# Antibody Fv variants against a DUF2924 domain-containing protein

The target is a DUF2924 domain-containing protein from Alphaproteobacteria.

Target sequence: MAETLFHCDDALWQRFVALCRDRDETPGAVLRDLVRLEVKRNAARKAKSDEVIDERLLVRLRLLVAEALAEAESWSTLQAALRLRGLRFVASGGGLVLTDLATGKPLAKSSDVGPAYLALVRRFGAGFPGHPRPGLAAQALRPPAPPSDVRGSAGGQAR

Starting Fv, with heavy (H:) and light (L:) chains each numbered sequentially: VH: EVQLVQSGAEVKKPGSSVKVSCKASGGSFKLHPVNWVRQAPGQGLEWMGGIRTLLGLTNYAQKFQGRVTITADESTSTAYMELSSLRSEDTAVYFCARGLEGHPVVPDIWGQGTMVTVSS VL: QSVLTQPPSASGTPGLRVTISCSGSSSNIGSNDVNWYQHLPGTAPKLLIHSNNERPSGVPDRFSGSKSGTSASLAISGLQSEDEADYYCAAFDKSSGETVFGGGTKLTVL

The predicted pose of the binder on its target:
């Protein structure tokens, strides 16, 4: 519980007390709500500013990930190429997060900067090493059921 | 062979600003972060901040936040550190250093240092 | 005050071994790799050890590093007069988001 002292114009304070009384609330309860609201508003403003920075960073990350993927033939060669660029994929939830190698902070989901996790699984023919959700990779690698009566189909792509 | 060459020594008045340059030769300038570290007389090494040109990111030590600006010019392979509102305690040798390949927070190749003296 | 703690001085005898300690916390040495620098006054610092115990090309194998918990150590075997220098440990601190250095150790070779 924190305590602080502040100076307030007497007339302003009396109007505030009257408002609290009309609402059947204590001045303390109303002040706590106003503090909470201001903290929430400031967090929203900060998130919007961070979002603008994130958009410019995302454009750069997409380019870097595309360059790394052009070089990659496996998960290990992808990670090596990303490492040279100061980046690394890390397992998170059901997918991957691109992290800043310098700070360890998450920067973007794989789907926001390039192919989603399961697309990468199909490309490399294996799940991300050590991913906590191996069943997702296993399901993504199952062959699709063949269409009935299809011969010489242009469907399906091989890598 | 990679080398970092810094601008020459400077004498400054309190309240002014200084901008130190760090020109890289050899290697891939954009792939390697540039860090700035200073050493005041009789003191140890102190990290000030760095720039990761590849990502377009800068990071500053809390102590210098608001007074330091680090930039880079890829076309000339040159990084810059500008420190404003100088005080006598900012008298120090200022080093730039390139991050080790694959280890962006590990300074590897260092410039020769730039002495900045702040006095009335 | 430096975030990482080193003895301010150390001394050793030529041909023998000396160690320099570096003490930190869970947010720096405990979570991240330790690097070591040699600094001769009037010159640029030189990276001796990175990733706790790895030597860059050109660093003699008589320099070695180790880490245990929140502490690290630099060892110099076969001590030579040219090893007389200042030595700094460094690590990334995840709580501050900064690289932190030790206060430095002045090594004298007697």
């Amino acid at each position: 519980m924190a305590e602080t002292l502040f100076h307030c114009d007497d007339a302003l304070w009396q109007r505030f007390v009257a408002l609290c009384r009309d609402r059947d609330e204590t001045p303390g309860a109303v002040l706590r709500d106003l503090v909470r609201l201001e903290v929430k508003r400031n967090a929203a403003r900060k998130a919007k500013s961070d979002e603008v920075i994130d958009e410019r960073l995302l454009v750069r990350l997409r380019l870097l990930v595309a360059e790394a993927l052009a070089e990659a033939e496996s998960w290990s060669t992808l990670q090596a190429a990303l490492r040279l660029r100061g980046l690394r994929f890390v397992a998170s939830g059901g997918g991957l997060v691109l992290t800043d190698l310098a700070t360890g902070k998450p920067l973007a989901k794989s789907s926001d900067v390039g192919p989603a996790y399961l697309a990468l699984v199909r490309r490399f023919g294996a799940g991300f090493p050590g991913h906590p959700r191996p069943g997702l990779a296993a399901q993504a690698l199952r062959p699709p059921a063949p269409p009935s009566d299809v011969r010489g189909s242009a469907g399906g792509q091989a890598r | 062979e990679v080398q970092l060459v810094q601008s020459g020594a400077e004498v400054k008045k309190p309240g002014s600003s200084v901008k130190v340059s760090c020109k890289a030769s050899g290697g891939s300038f954009k792939l390697h972060p540039v860090n700035w570290v200073r050493q005041a007389p009789g003191q140890g090494l102190e990290w000030m901040g760095g720039i990761r040109t590849l990502l377009g990111l800068t990071n500053y030590a809390q102590k210098f936040q608001g007074r330091v600006t680090i930039t880079a010019d890829e076309s000339t392979s040159t990084a810059y550190m500008e420190l404003s509102s100088l005080r006598s305690e900012d008298t120090a040798v200022y080093f730039c250093a390139r991050g080790l390949e694959g280890h962006p927070v590990v300074p590897d190749i260092w410039g020769q240092g730039t002495m900045v003296t702040v006095s009335s | 005050q430096s975030v990482l703690t080193q003895p301010p001085s150390a001394s050793g005898t030529p041909g023998l071994r000396v160690t320099i300690s570096c003490s930190g916390s869970s947010s720096n040495i405990g979570s991240n790799d330790v690097n070591w620098y040699q600094h001769l006054p009037g010159t640029a610092p030189k990276l001796l050890i990175h990733s706790n115990n790895e030597r860059p090309s050109g660093v003699p194998d008589r320099f070695s590093g180790s880490k245990s918990g929140t502490s690290a150590s630099l060892a110099i075997s076969g001590l030579q007069s040219e090893d007389e220098a200042d030595y700094y440990c460094a690590a990334f601190d995840k709580s501050s988001g900064e690289t932190v250095f030790g206060g430095g150790t002045k090594l004298t070779v007697l």

All structures and binding effects described here come from computation, and none has been measured.

## Step 1: H:R52H + H:L54V

Both replacements lie in CDR-H2. H:R52 forms a salt bridge with target D100 and hydrogen-bonds to the backbone of target G86, while H:L54 rests against target L64 and R85.

Computed binding goes up, and this variant becomes the current lead. H:H52 gives up the salt bridge and bonds to the backbone of target R85. H:V54 still touches target L64 and takes over from H:L55 a backbone hydrogen bond to target R60. Nearby, H:L55 trades target L87 for packing against R60 and L61, and H:L57 reaches target L107. The smaller side chains may let the loop settle onto this leucine-rich surface, though their contributions cannot be separated.

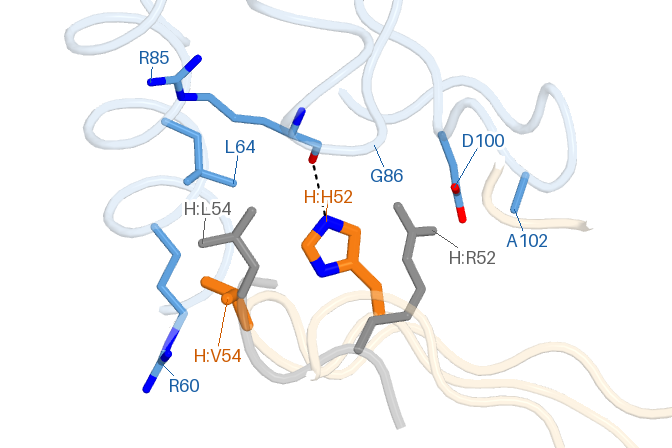
H:R52H + H:L54V near target R60, L64, R85, G86 and D100, with old side chains in gray, new ones in orange and target residues in blue. Throughout, dashed lines are the polar contacts of just the one model drawn; the text counts only contacts that most of the models share.

## Step 2: H:H52E

Glutamate replaces the histidine that bonds to the backbone of target R85. Predicted affinity is far lower, and the current lead stands.

The variant cannot be placed reliably on the target, so there are no new contacts to read. A carboxylate cannot donate a hydrogen bond to a backbone carbonyl, and here it would probably also be repelled by target D100.

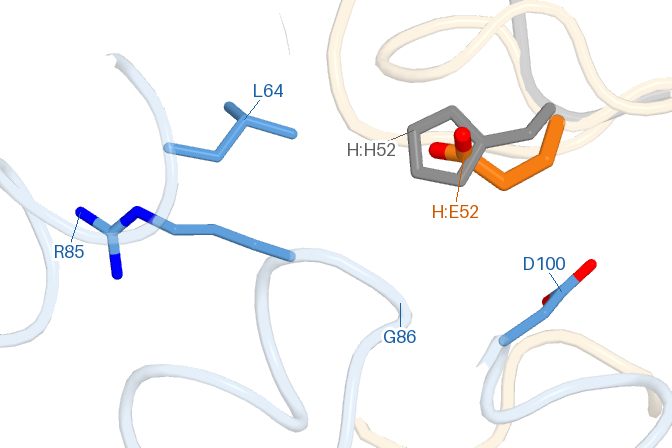
H:H52E overlaid on the earlier design's pose, near target R85, G86 and D100.

## Step 3: H:V105T + L:G97T

H:V105 in CDR-H3 touches target A102, whereas L:G97 in CDR-L3 has no persistent partner. Changing both to threonine is computed to be favorable, and the pair is carried forward.

H:T105 keeps the contact with target A102, as suits a residue shaped like valine, and L:T97 makes no consistent contact in this model. Elsewhere, H:K30 gains a salt bridge to target E67. The local contacts do not explain the gain, and neither replacement can be credited alone.

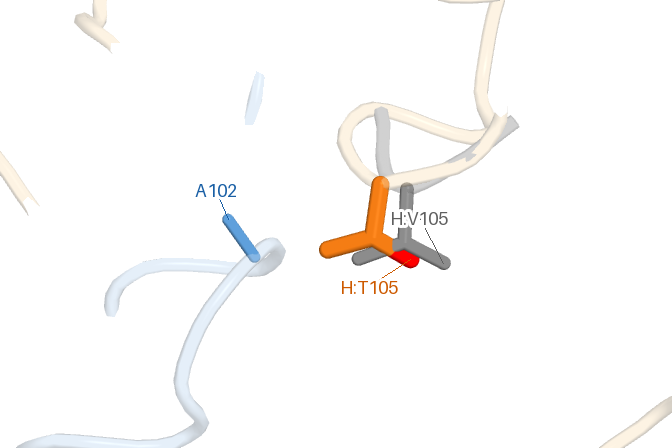
H:V105T beside target A102, with the old binder overlaid on the new pose.

## Step 4: H:H52R + H:V54L

This pair restores the starting CDR-H2 residues, replacing the histidine bonded to the backbone of target R85 and the valine against target L64. The variant is inferior by the score and is set aside.

H:R52 regains its salt bridge to target D100, and H:L54 touches target L64 while its backbone bonds to target R60. As in step 1, the compact pair is preferred, which suggests that fit matters more here than pairing charges.

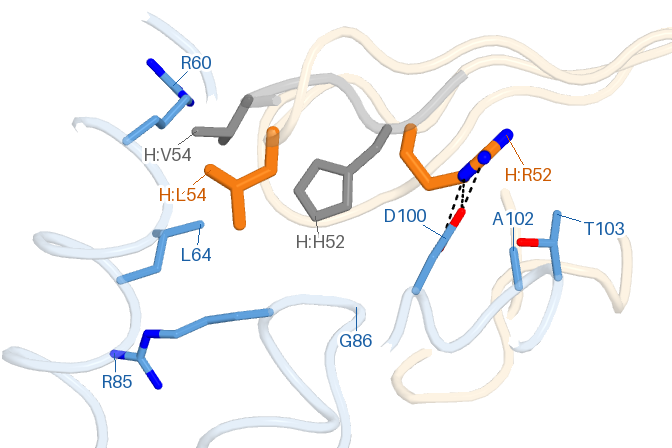
H:H52R + H:V54L with target R60, L64, R85 and D100.

## Step 5: H:L57I + H:E101W

H:L57 in CDR-H2 lies against target L57 and L107, and H:E101 in CDR-H3 lies against target L84. With isoleucine and tryptophan in their places, predicted binding is reduced, so neither is kept.

Both new residues retain the same partners, and framework H:E74 even gains a salt bridge to target R60, so the contacts leave the loss unexplained. Isoleucine's branching or tryptophan's bulk may fit less comfortably.

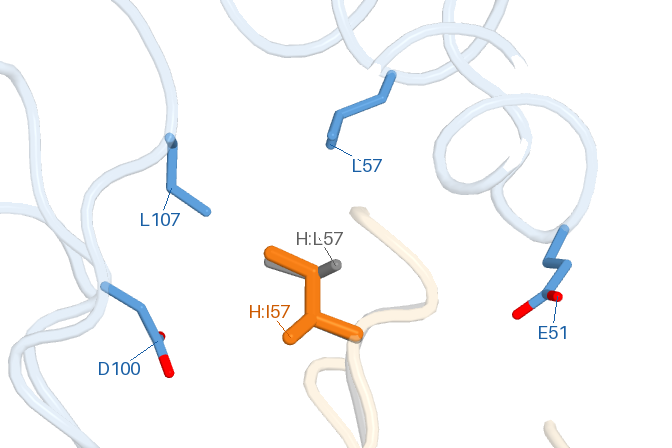
H:L57I with target E51, L57, D100 and L107.

## Step 6: H:L55F

Phenylalanine replaces H:L55, which nestles among target L57, R60, L61 and L64 along a helix. Computed binding goes down sharply, and the leucine stays.

No dependable bound arrangement emerges. Hydrophobicity is preserved, so shape is the likelier problem: a broad, rigid ring may not fit the space that holds leucine.

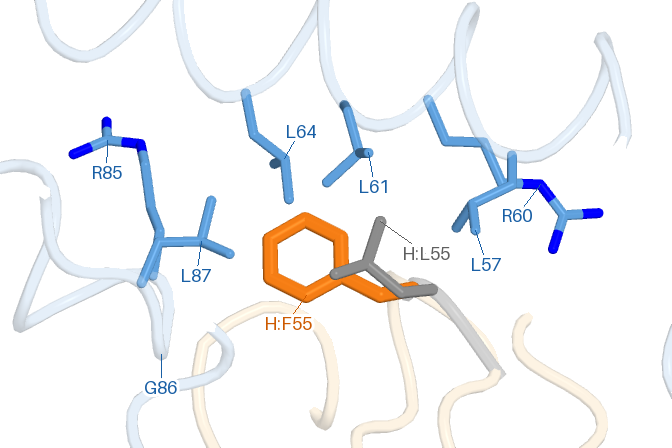
H:L55F superimposed on the earlier design's pose, among target L57, R60, L61, L64 and L87.

## Step 7: H:L55Y + H:L57I

Two CDR-H2 leucines change together: H:L55, seated on the target helix between L57 and L64, and H:L57, which touches target L57 and L107. The combination is computed to be strongly unfavorable and is dropped.

The model finds no convincing way to dock it. Tyrosine is the natural suspect, since phenylalanine behaves similarly and H:I57 still allows a defined complex in step 5, but this pair does not isolate it.

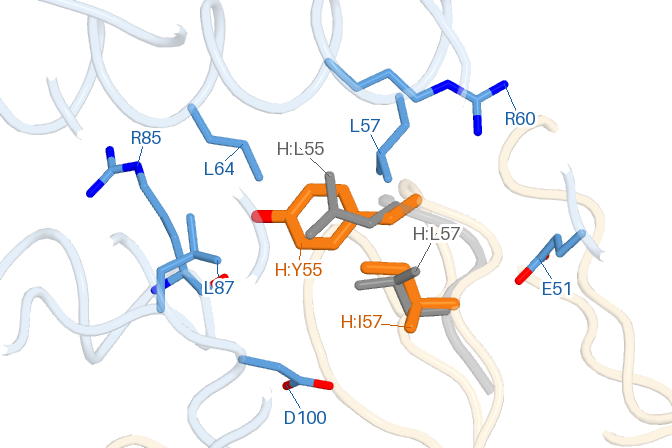
H:L55Y + H:L57I laid over the earlier design's pose, near target L57, R60, L64 and L87.

## Step 8: H:L55M

Methionine now takes the place of the leucine that contacts target L57, R60, L61 and L64. Predicted affinity is lower, leaving the current lead in place.

H:M55 touches target L57, L61, L64 and L87, and its backbone bonds to target R60, while the salt bridge from H:K30 to target E67 disappears. A flexible nonpolar chain seems to adapt where a ring cannot, although it may fill the site less snugly than leucine and cost more to immobilize.

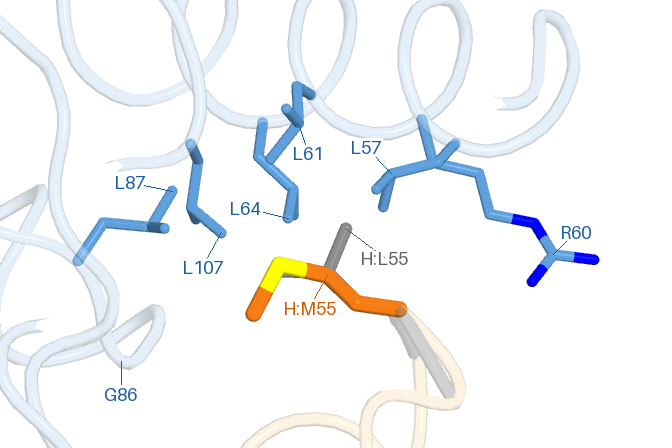
H:L55M among target L57, R60, L61, L64 and L87.

## Step 9: H:H52E

Glutamate again replaces the histidine bonded to the backbone of target R85, this time with the threonines of step 3 present. By the score the variant is far inferior, and histidine is retained.

Its position on the target is again unresolved. Seeing this in both backgrounds supports the inference that negative charge is poorly tolerated near target D100 and the neighboring backbone carbonyls.

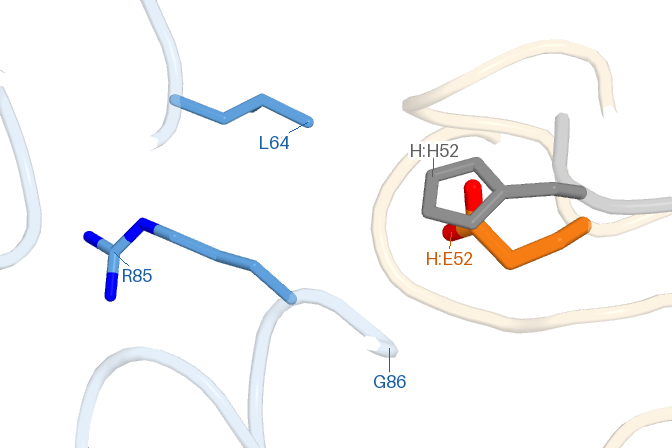
H:H52E mapped onto the earlier design's pose, with target L64, R85 and G86.

## Step 10: H:H52R + H:G102Y

H:H52 bonds to the backbone of target R85, and H:G102 in CDR-H3 uses its own backbone to bond to target R83. With arginine and tyrosine, predicted binding is greatly reduced, and the pair is discarded.

There is no trustworthy complex to inspect. Arginine is compatible with a defined complex in step 4, which casts suspicion on tyrosine without settling the matter. Glycine may permit a close approach or a backbone turn that a large side chain prevents.

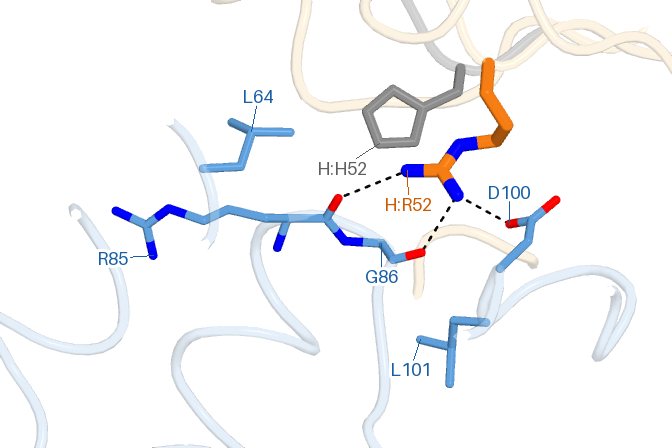
H:H52R near target R85, G86, D100 and L101.

## Step 11: H:V54D + H:G102E

Acidic residues replace H:V54, which touches target L64, and H:G102, whose backbone bonds to target R83. Computed binding goes down steeply, so the current lead is kept.

The binding mode becomes uncertain. Aspartate would put a charge against a leucine, and glutamate would add bulk where there was no side chain. Either could be responsible, and the nearby target arginines apparently do not compensate.

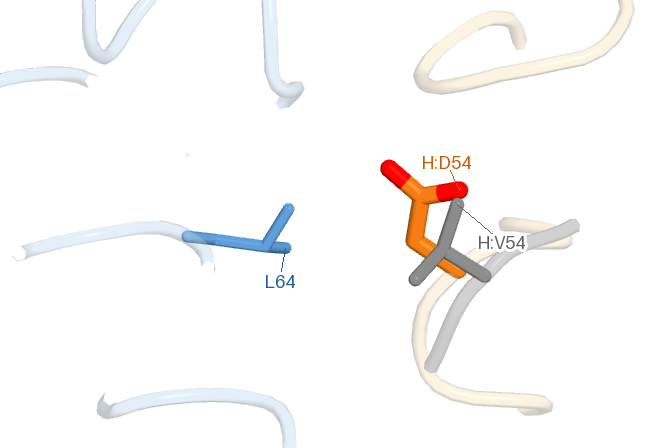
H:V54D overlaid on the earlier design's pose, next to target L64.

## Step 12: H:P104F

Phenylalanine replaces the CDR-H3 proline that rests on the target loop at L101 and A102. This is computed to be highly unfavorable, and proline remains.

No well-defined complex is predicted. Proline probably both braces CDR-H3 and offers a compact nonpolar surface, whereas phenylalanine frees the backbone and needs much more room.

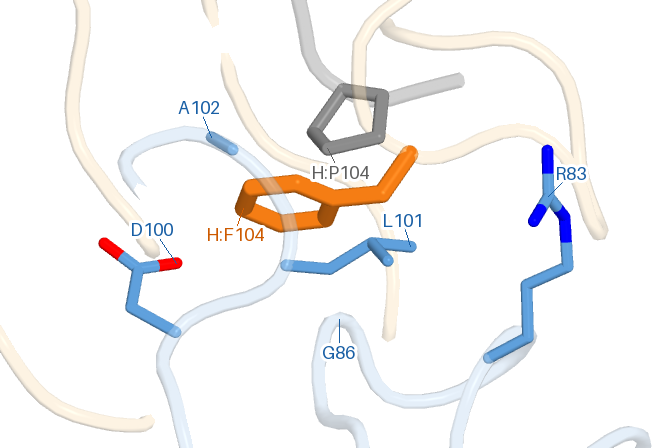
H:P104F with target R83, G86, L101 and A102.

## Step 13: H:L57Y + H:T105I

H:L57 contacts target L57 and L107, and H:T105 contacts target A102. With both enlarged, predicted affinity is much lower, and neither replacement is carried forward.

The docking is too uncertain to yield contacts. Tyrosine may crowd the target leucines, or isoleucine may be too long for a spot that accepts valine and threonine. This step cannot distinguish the two.

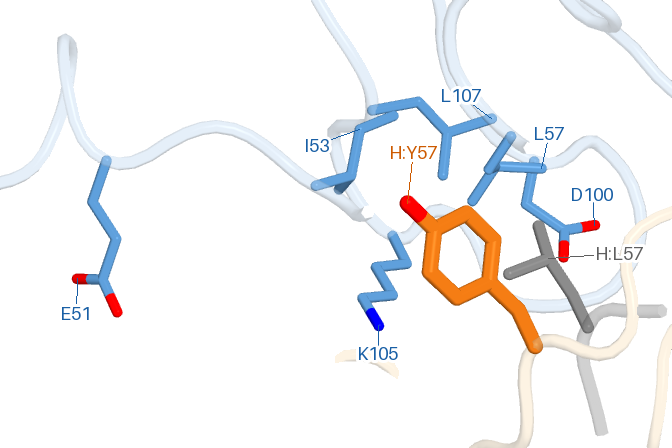
H:L57Y with target I53, L57, K105 and L107.

## Step 14: H:P33Y

Tyrosine replaces H:P33, a CDR-H1 residue with no lasting contact to the target. Predicted binding is improved, making this variant the current lead.

H:Y33 reaches target A102, joining H:P104 and H:T105 around that small residue. Meanwhile H:E74 gains a salt bridge to target R60, and H:K30 loses its bridge to target E67. The ring probably fills unused space, adding nonpolar contact without displacing the CDR-H3 residues beside it.

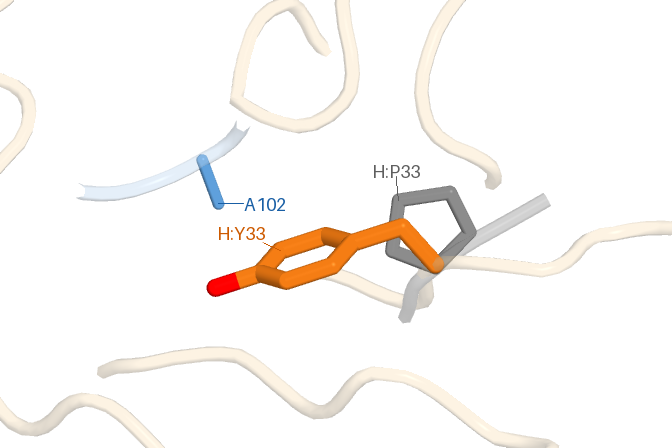
H:P33Y beside target A102.

## Step 15: H:L55K

Lysine replaces the leucine lodged among target L57, R60, L61 and L64. Computed binding goes down by a wide margin, and the replacement is not kept.

The model cannot settle on a bound orientation. The likely cost is burying a positive charge among leucines, with added repulsion from target R60.

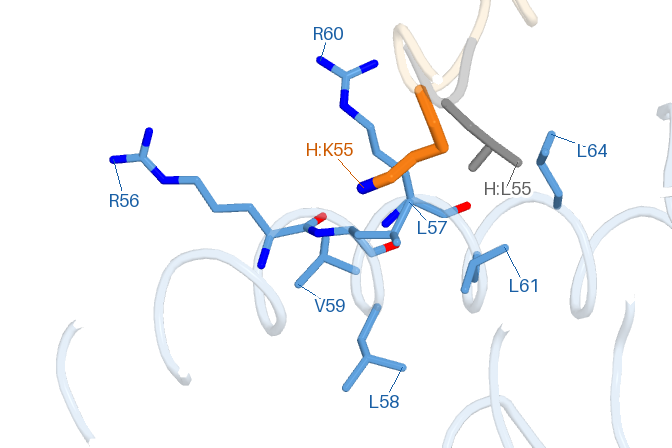
H:L55K superimposed on the earlier design's pose, near target L57, R60, L61 and L64.

## The resulting design and what the target favors

The best design of the series comes from step 14. It carries H:P33Y + H:R52H + H:L54V + H:V105T + L:G97T, its interface is modelled with confidence, and its predicted affinity is far higher than that of the start.

Final Fv: VH: EVQLVQSGAEVKKPGSSVKVSCKASGGSFKLHYVNWVRQAPGQGLEWMGGIHTVLGLTNYAQKFQGRVTITADESTSTAYMELSSLRSEDTAVYFCARGLEGHPTVPDIWGQGTMVTVSS VL: QSVLTQPPSASGTPGLRVTISCSGSSSNIGSNDVNWYQHLPGTAPKLLIHSNNERPSGVPDRFSGSKSGTSASLAISGLQSEDEADYYCAAFDKSSTETVFGGGTKLTVL

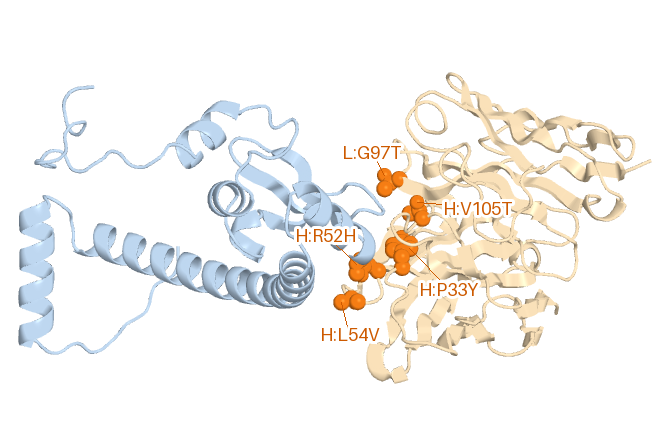
The whole final complex, with the target in pale blue, the binder in pale orange and side chains that differ from the start as orange spheres.

The predictions favor a CDR-H2 that presents compact aliphatic side chains to the target's leucines: H:V54 against target L64, H:L55 among target L57, R60, L61 and L64, and H:L57 against target L57 and L107. Leucine at H:55 is preferred to methionine and strongly preferred to phenylalanine or lysine. H:H52, bonded to the backbone of target R85 and paired with H:V54, outranks the arginine and leucine pair despite the lost salt bridge.

In CDR-H3, the predictions favor keeping H:G102 for its backbone bond to target R83 and H:P104 against target L101 and A102, with H:E101 resting on target L84. Target A102 is further covered by the small H:T105 and the aromatic H:Y33. In the final model, H:N59 and L:T97 touch target T103 and H:E74 pairs with target R60, though none of these is tested alone.

The predictions argue against an acid at H:52, charge on the leucine-rich patch, and large side chains at positions that already fit closely. The one added ring computed to be favorable sits at H:33, where the original residue did not engage the target.